The target is a bacterial TIM barrel protein: MKLGIAIAPKEALPSAFVVFRDDIETSMKKAHDMGFDGVELALLDSSQIKVEAVGDLCQKFHLDIPMISSGQVYAQGSLCFSSPDKEVRDEAIACIKTLIDLAERFGSMVNIGRVRGPIEPNEPYEISENRFLDSLDVVAQYAAPKGVVIAVEPVNRYELNFINRVDEAFKVISKLSRPNIKIMPDTFHMNIEESSIEATFLNYKDYIVYIHFADSNRLAPGMGHLNFPNIINVLKTAGYEGYVTAEILPHPTPDEAAMRAAKYLKTLLT

The starting binder is a nanobody, numbered sequentially along its chain: QVQLVESGGGLVQAEGSLRLSCLVSGDLFSKGTVGWYRQAPGKQREFVARITSGGSILYADSVRGRFTISKDNSKKTLYLQMGSLQPEDTAVYYCRLRNKDSYWGQGTQVTVSS

This is the structural model for those sequences.
């Protein structure tokens, strides 16, 4: 397993959920010095970074970019795939396509979290779900020839009323014939929604391609009550060789949160 | 109150050009995302282009390379330079400002003759 940390450029929206929000070079240097193997980029669209400059920094600091996260797409006025408004769906799709182009250049995946949108309250479930599936199918078709995987992230019921658990994500994505659509769980959300974090990792091991680590209180692993030693042992048993990425609150400071996550997890991963 | 007023629409021959403007009243122009949307007769309104408050630009695939969006924060004005116009670009073009809320203009008609 490889260790990642979520970062954003300085220009990211205030709602970007990341540890480092410095300029990209400073943030990547910190990740390197603390022993992370990669960084997750939280972007609105591809214009927030210079592709060649970031590629050079990846070489300089020996960092992968395993994931480009789409949370900021949703944050800019609730752009989402399930919207009843075609113009909202079209804009969300256009944003995700720019992230897919960027992911192709870095060898990254792209996540679909809150950008999937809600089930709308005044229509049958299937109507909202079908708009989401149509939008997801468009971006998965665009991503396939580029070798880009789309990872759907279940989020807890307090954030969205659609796809709260891994089994729900599997059921929904199985309605599409797209082999490049996969699942990425987050241990913070799983603690709320799953009856067993460990069983979920075993039962869905063939569909899980990326994982967010956060403790029960969304602080660095080890600062809450989740049993990360057991979770990591189960992931090893499942044969998971991918990234586990800290997407955590930057408390007490960004640097201290990142250092605590790196120290705690590095001892468990070895 | 936020008000958006589009101008610059009209009749143009295919392969022609038009420049749309949208004047936005109030203090939200520089703080929100501003964009152009269009609605052809009998169709749903669709995305054309937008600029975020941070200056990030996005185009719909159907207009990329032909249209250029820009803004002037001091004039509170959003622009759309439309080139290589085709009959399929015929629509009412709407200006939109969004932050936590969404504000729409009345629209300006663009008609591209063959």
């Amino acid at each position: 397993m490889k260790l990642g940390i979520a970062i954003a450029p300085k220009e990211a929206l205030p709602s970007a959920f990341v540890v480092f929000r410095d300029d990209i070079e400073t943030s990547m240097k910190k990740a390197h010095d603390m022993g992370f193997d990669g960084v997750e980029l939280a972007l609105l669209d591809s214009s927030q970074i210079k592709v060649e400059a970031v590629g050079d920094l990846c070489q300089k600091f020996h960092l992968d970019i395993p994931m480009i996260s789409s949370g900021q797409v949703y944050a800019q006025g609730s752009l989402c795939f399930s919207s009843p408004d075609k113009e909202v769906r079209d804009e969300a799709i256009a944003c995700i396509k720019t992230l897919i182009d960027l992911a192709e250049r870095f060898g990254s995946m792209v996540n679909i979290g809150r950008v999937r949108g809600p089930i709308e309250p005044n229509e049958p479930y299937e109507i909202s779900e079908n708009r989401f599936l149509d939008s997801l199918d468009v971006v998965a078709q665009y991503a396939a020839p580029k070798g880009v995987v789309i990872a759907v992230e279940p989020v807890n019921r307090y954030e969205l009323n659609f796809i709260n658990r891994v089994d729900e994500a599997f059921k929904v994505i199985s309605k599409l014939s797209r082999p490049n659509i996969k699942i990425m769980p987050d241990t913070f959300h799983m603690n709320i929604e799953e009856s067993s974090i460990e069983a979920t990792f075993l039962n869905y091991k063939d569909y899980i391609v990326y994982i967010h680590f956060a403790d029960s209180n969304r602080l660095a692993p080890g600062m809450g009550h989740l049993n990360f030693p057991n979770i990591i042992n189960v992931l090893k048993t499942a044969g998971y060789e991918g990234y586990v990425t800290a997407e955590i609150l930057p408390h007490p400071t960004p640097d201290e949160a990142a250092m605590r996550a790196a120290k705690y997890l590095k001892t468990l991963l070895t | 109150q936020v008000q958006l007023v589009e101008s610059g629409g009209g009749l143009v021959q295919a392969e022609g050009s038009l420049r749309l403007s949208c004047l936005v009243s109030g203090d939200l122009f520089s703080k929100g995302t501003v964009g152009w949307y269009r609605q052809a007769p009998g169709k749903q309104r669709e995305f054309v282009a937008r600029i975020t408050s941070g200056g990030s630009i996005l185009y719909a695939d159907s207009v990329r390379g032909r249209f250029t969006i820009s803004k002037d924060n001091s004039k509170k004005t959003l622009y759309l330079q439309m080139g290589s116009l085709q009959p399929e670009d015929t629509a009412v073009y709407y200006c939109r400002l969004r932050n936590k809320d969404s504000y729409w203009g009345q629209g300006t008609q663009v008609t591209v003759s063959s």

All structures and outcomes here are computed predictions, not measurements.

A candidate with Arg50→Phe and Ser56→Leu in CDR2 is predicted to bind about as well as the starting nanobody. True or false? False; it is predicted to bind worse, so the start remains the parent sequence, the design on which new swaps are made. Binder Arg50 forms salt bridges with target Asp45 and Glu91, while binder Ser56 hydrogen-bonds to target Asp45 and Ser47. Hydrophobic replacements can do neither, which may explain why no reliable bound arrangement emerges.

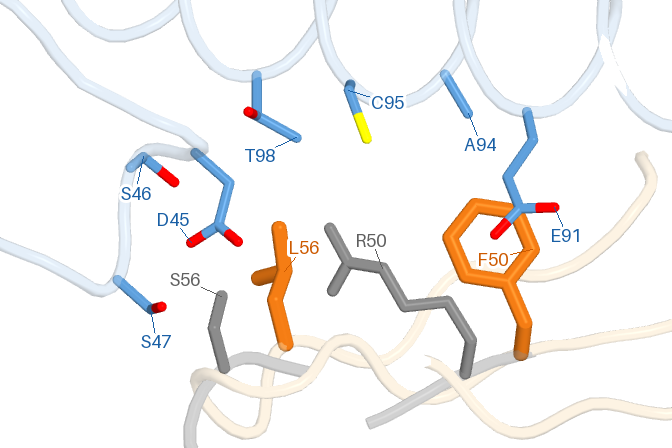
Arg50→Phe and Ser56→Leu near target Asp45, Ser47 and Glu91, with old side chains gray, new ones orange and target residues blue. Here and below, any dashes link polar atoms that lie close in one sampled model; the text goes by what most predictions agree on, which may be fewer bonds.

With Ser56→Gly alone, would the binder be expected to hold the target more firmly? Yes, and this becomes the parent sequence. Glycine gives up both hydrogen bonds and only grazes target Ser47. Elsewhere, binder Gln44 gains a hydrogen bond to the backbone of target Pro84, and binder Phe47 settles against target Asp90. Removing the side chain may let the framework seat better.

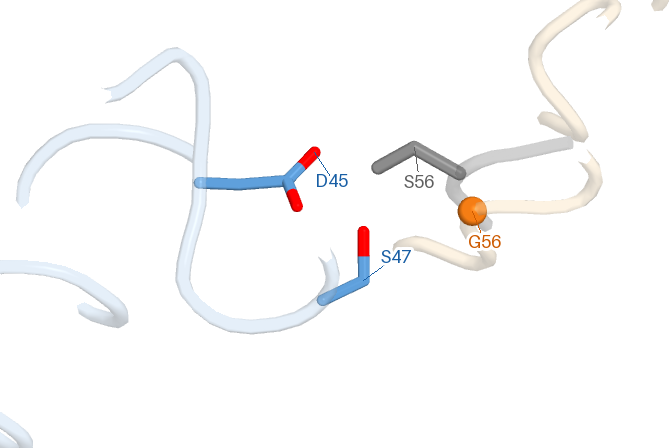
Ser56→Gly beside target Asp45 and Ser47.

Does Thr33→Ile in CDR1 reduce the binder's predicted affinity? Yes, greatly, and the swap is dropped. The threonine lightly brushes target Gln76, whereas the isoleucine candidate cannot be placed with confidence. Extra bulk may be awkward in this parent sequence, but so faint a contact hardly explains so large a loss.

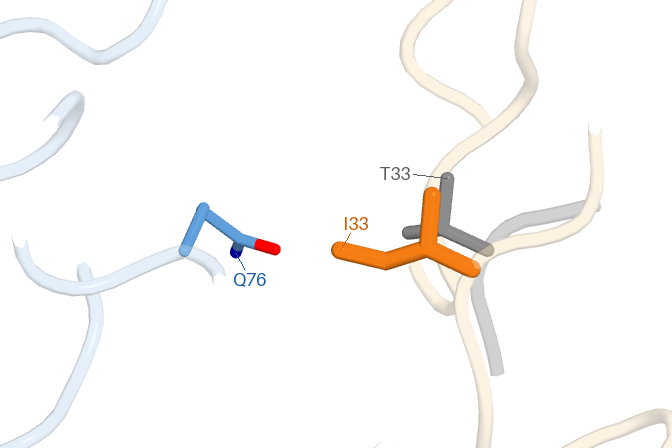
Thr33→Ile beside target Gln76.

Is the interaction likely to be reinforced by Leu28→Ile in CDR1? No, it is predicted to stay about the same, and the parent sequence keeps Leu28. Neither side chain makes lasting contact with the target, so exchanging these similar hydrophobic residues probably changes little at the interface.

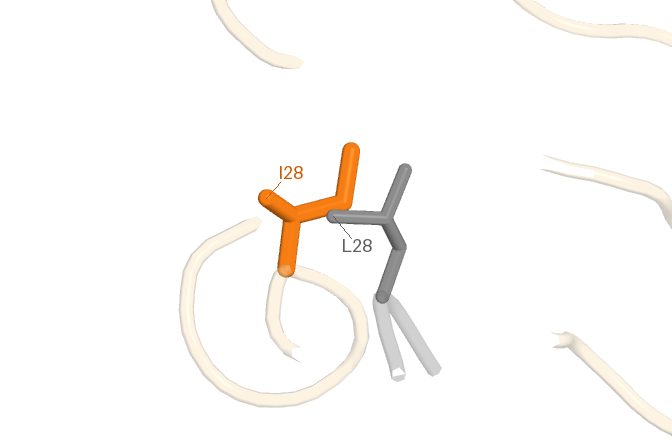
Leu28→Ile, with no target residue close enough to draw.

The candidate with Arg96→Glu in CDR3 and the parent sequence have about equal modelled affinity. True or false? False; the candidate is far worse and is set aside. Binder Arg96 only skims target Glu91, yet with glutamate there is no convincing complex. The likely cause is charge reversal: even a marginal neighbor can repel an acidic patch once it is negative itself.

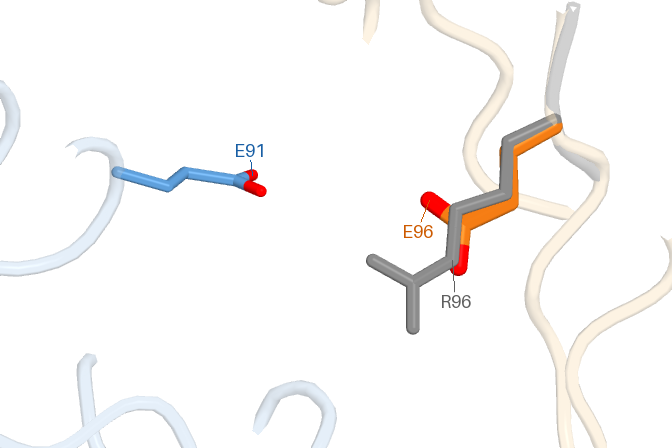
Arg96→Glu laid onto the parent sequence's pose, near target Glu91.

Had the binder carried Arg50→Tyr and Leu58→Phe, would its predicted grip be firmer? No, far weaker, and neither swap is kept. In the parent sequence, Arg50 pairs with target Asp45 and Glu91, and binder Leu58 rests against target Ala94 and Cys95. The candidate has no dependable binding geometry. Lost charge at 50 or crowding at 58 could be responsible, but the pair does not separate them.

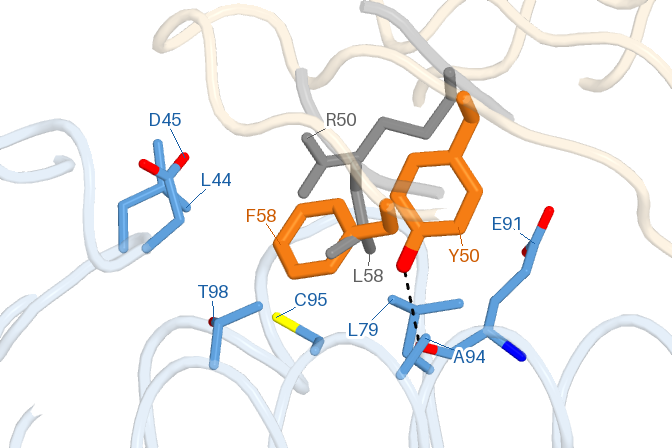
Arg50→Tyr and Leu58→Phe among target Asp45, Glu91, Ala94 and Cys95.

Does Ile57→Thr in CDR2 lower the computed affinity? No, it raises it, and Thr57 joins the parent sequence. Neither residue touches the target steadily, so contacts do not explain the gain. A smaller, more polar side chain might influence how the loop sits.

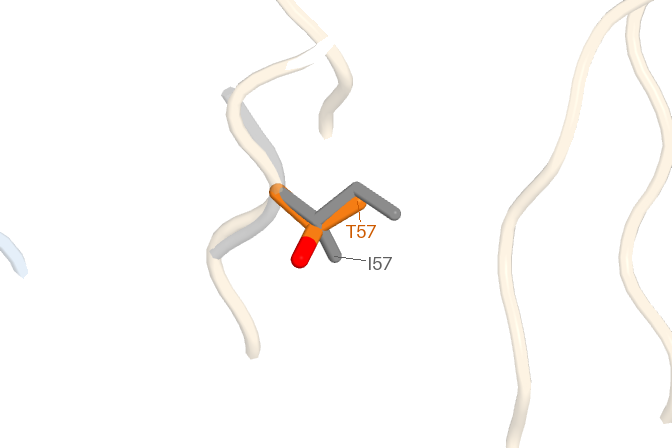
Ile57→Thr, with no target residue near enough to show.

Are Thr33→Ile and Gly56→Ser together likely to strengthen the interaction? No, they are predicted to undermine it severely, and the parent sequence stands. Beforehand, binder Thr33 has no steady contact and binder Gly56 just reaches target Ser47; afterward, the nanobody's placement is uncertain. Isoleucine at 33 and serine at 56 have each fared worse in an earlier comparison, so either could contribute.

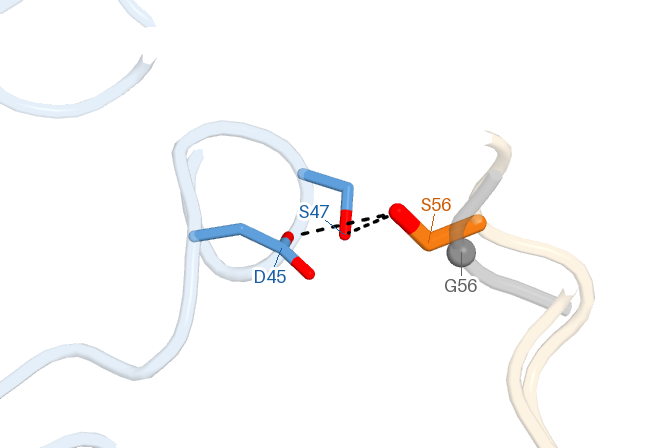
Gly56→Ser beside target Asp45 and Ser47.

A candidate with Gly54→Glu in CDR2 is expected to bind about as well as the parent sequence. True or false? False; it is expected to bind better, and Glu54 is carried forward. Glycine has no regular partner, while the longer glutamate makes glancing contact with target Glu11. Added reach may help, but both side chains are acidic, so this contact is not a clear explanation.

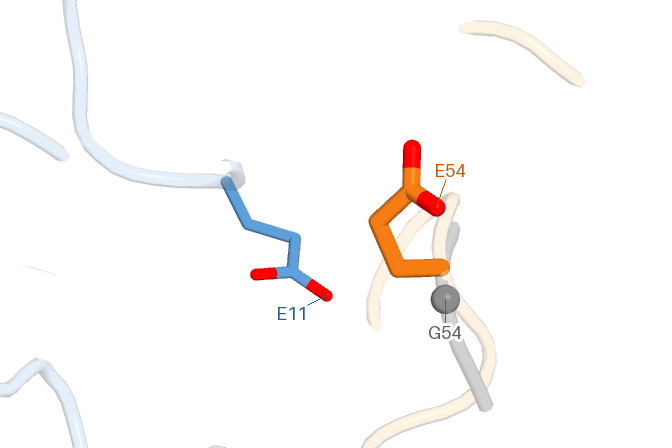
Gly54→Glu beside target Glu11.

If Thr33→Ile is made on this parent sequence, does the modelled binder hold on more firmly? Yes, and Ile33 is kept. Threonine has no steady contact here, whereas isoleucine lies against target Gln76, plausibly covering it with nonpolar surface. The same single swap was strongly unfavorable before Thr57 and Glu54 arrived. One or both may position the loops to accommodate it, so a swap's value can depend on the surrounding sequence.

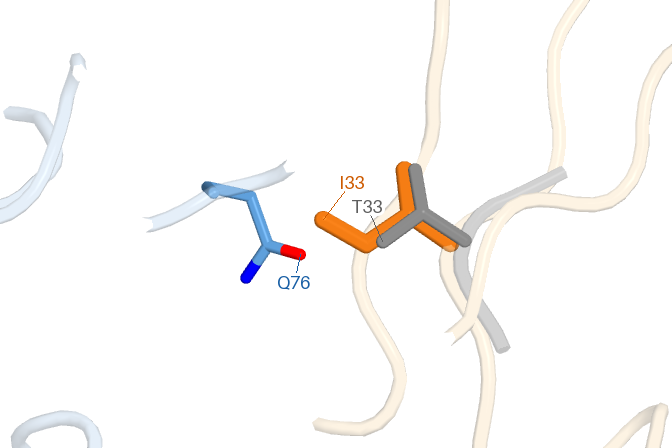
Thr33→Ile next to target Gln76.

Does Gly56→Leu weaken predicted binding? Yes, by a wide margin, so Gly56 stays. Glycine makes only slight contact with target Ser47, and leucine leaves no trustworthy bound structure. Since glycine also outperforms serine, the simplest inference is that this position has little room for a side chain.

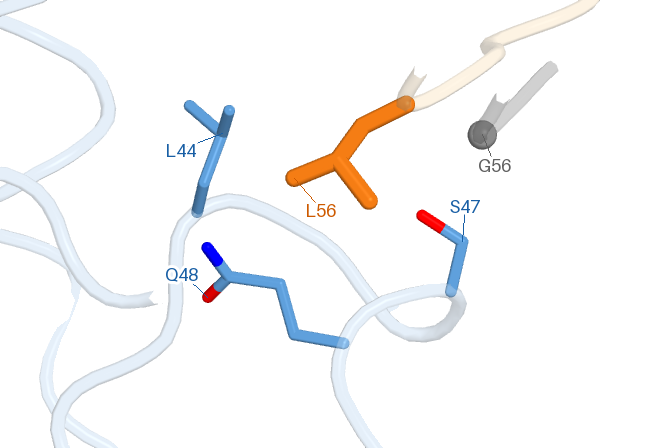
Gly56→Leu near target Leu44, Ser47 and Gln48.

Is the interface likely to be reinforced by Arg50→Leu with Leu58→Gln? No, it is predicted to be badly weakened, and both swaps are discarded. The candidate finds no well-defined position on the target. Leucine cannot replace the arginine's salt bridges to target Asp45 and Glu91, and glutamine brings a polar amide to the nonpolar contact with target Ala94 and Cys95. Either mismatch could matter.

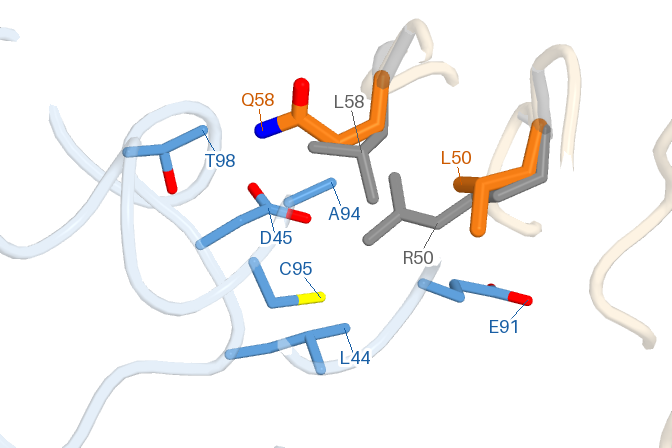
Arg50→Leu and Leu58→Gln laid onto the parent sequence's pose, near target Asp45, Glu91, Ala94 and Cys95.

Leu58→Tyr with Arg98→Ser leaves computed binding about equal to that of the parent sequence. True or false? False; it is far worse, and neither swap is retained. Serine cannot reproduce the salt bridge from Arg98 in CDR3 to target Glu91, and tyrosine may be too large where leucine meets target Ala94 and Cys95. No reliable complex emerges, and the two effects cannot be told apart.

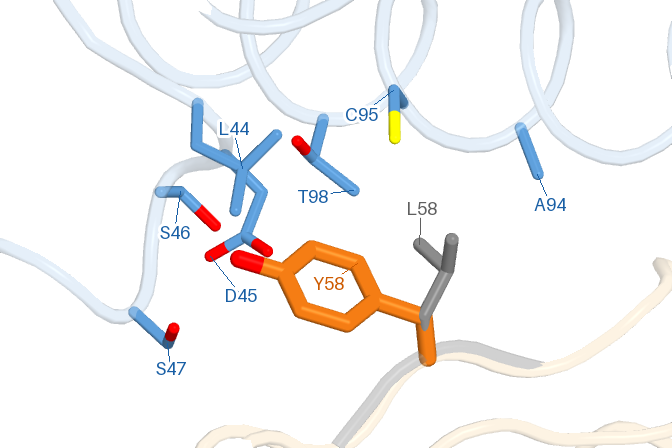
Leu58→Tyr laid onto the parent sequence's pose, near target Asp45, Ala94, Cys95 and Thr98.

Given Ser53→Gly and Leu58→Val, would the binder be predicted to hold the target more tightly? Yes, and both swaps are kept. Binder position 53 has no steady contact before or after. Val58 preserves the contacts with target Ala94 and Cys95 and adds target Asp45 and Thr98. Binder Arg50 gains a hydrogen bond to target Gln76, and binder Arg98 gains one to that residue's backbone. The shorter valine may allow a closer approach, although a more flexible loop with Gly53 could also contribute.

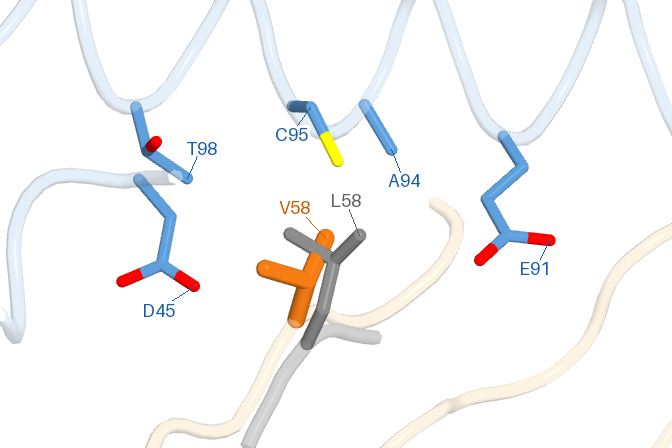
Leu58→Val among target Asp45, Ala94, Cys95 and Thr98.

The best design overall carries Thr33→Ile, Ser53→Gly, Gly54→Glu, Ser56→Gly, Ile57→Thr and Leu58→Val. Its interface is confidently modelled, and it is predicted to bind far better than the start: QVQLVESGGGLVQAEGSLRLSCLVSGDLFSKGIVGWYRQAPGKQREFVARITGEGGTVYADSVRGRFTISKDNSKKTLYLQMGSLQPEDTAVYYCRLRNKDSYWGQGTQVTVSS

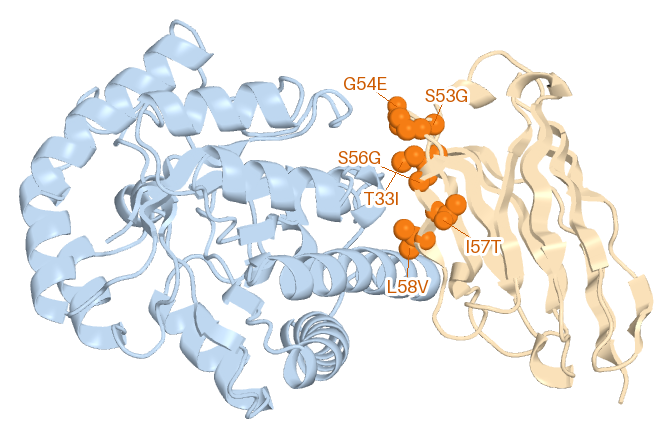
The whole final complex, with the target pale blue, the binder pale orange and side chains that differ from the start as orange spheres.

Against this largely acidic site, the predictions favor a binder with well-placed arginines. In the final design, Arg50 pairs with target Asp45, Arg98 with target Glu91 and Arg45 with target Glu87, and the first two also hydrogen-bond to target Gln76. The binder's framework carries much of the rest. Its aromatic Tyr37 meets target Glu87 and Glu91, its Phe47 covers target Asp90, Glu91 and Ala94, and its Gln44 bonds to the backbone of target Pro84. Binder Glu46 and Asp61 pair with target Lys86 and Lys97, though Glu46 also lies near the like charge of target Asp90.

In the binder's loops, the predictions favor glycine at 56, threonine at 57, glutamate at 54, and a compact hydrophobic valine at 58 together with glycine at 53. Isoleucine at 33 is favored only in the candidates that already have Glu54 and Thr57. The predictions argue against glutamate at 96 and bulk at 56. They also disfavor removing Arg50 or Arg98 and placing an aromatic or polar side chain at 58, although that evidence comes entirely from paired swaps.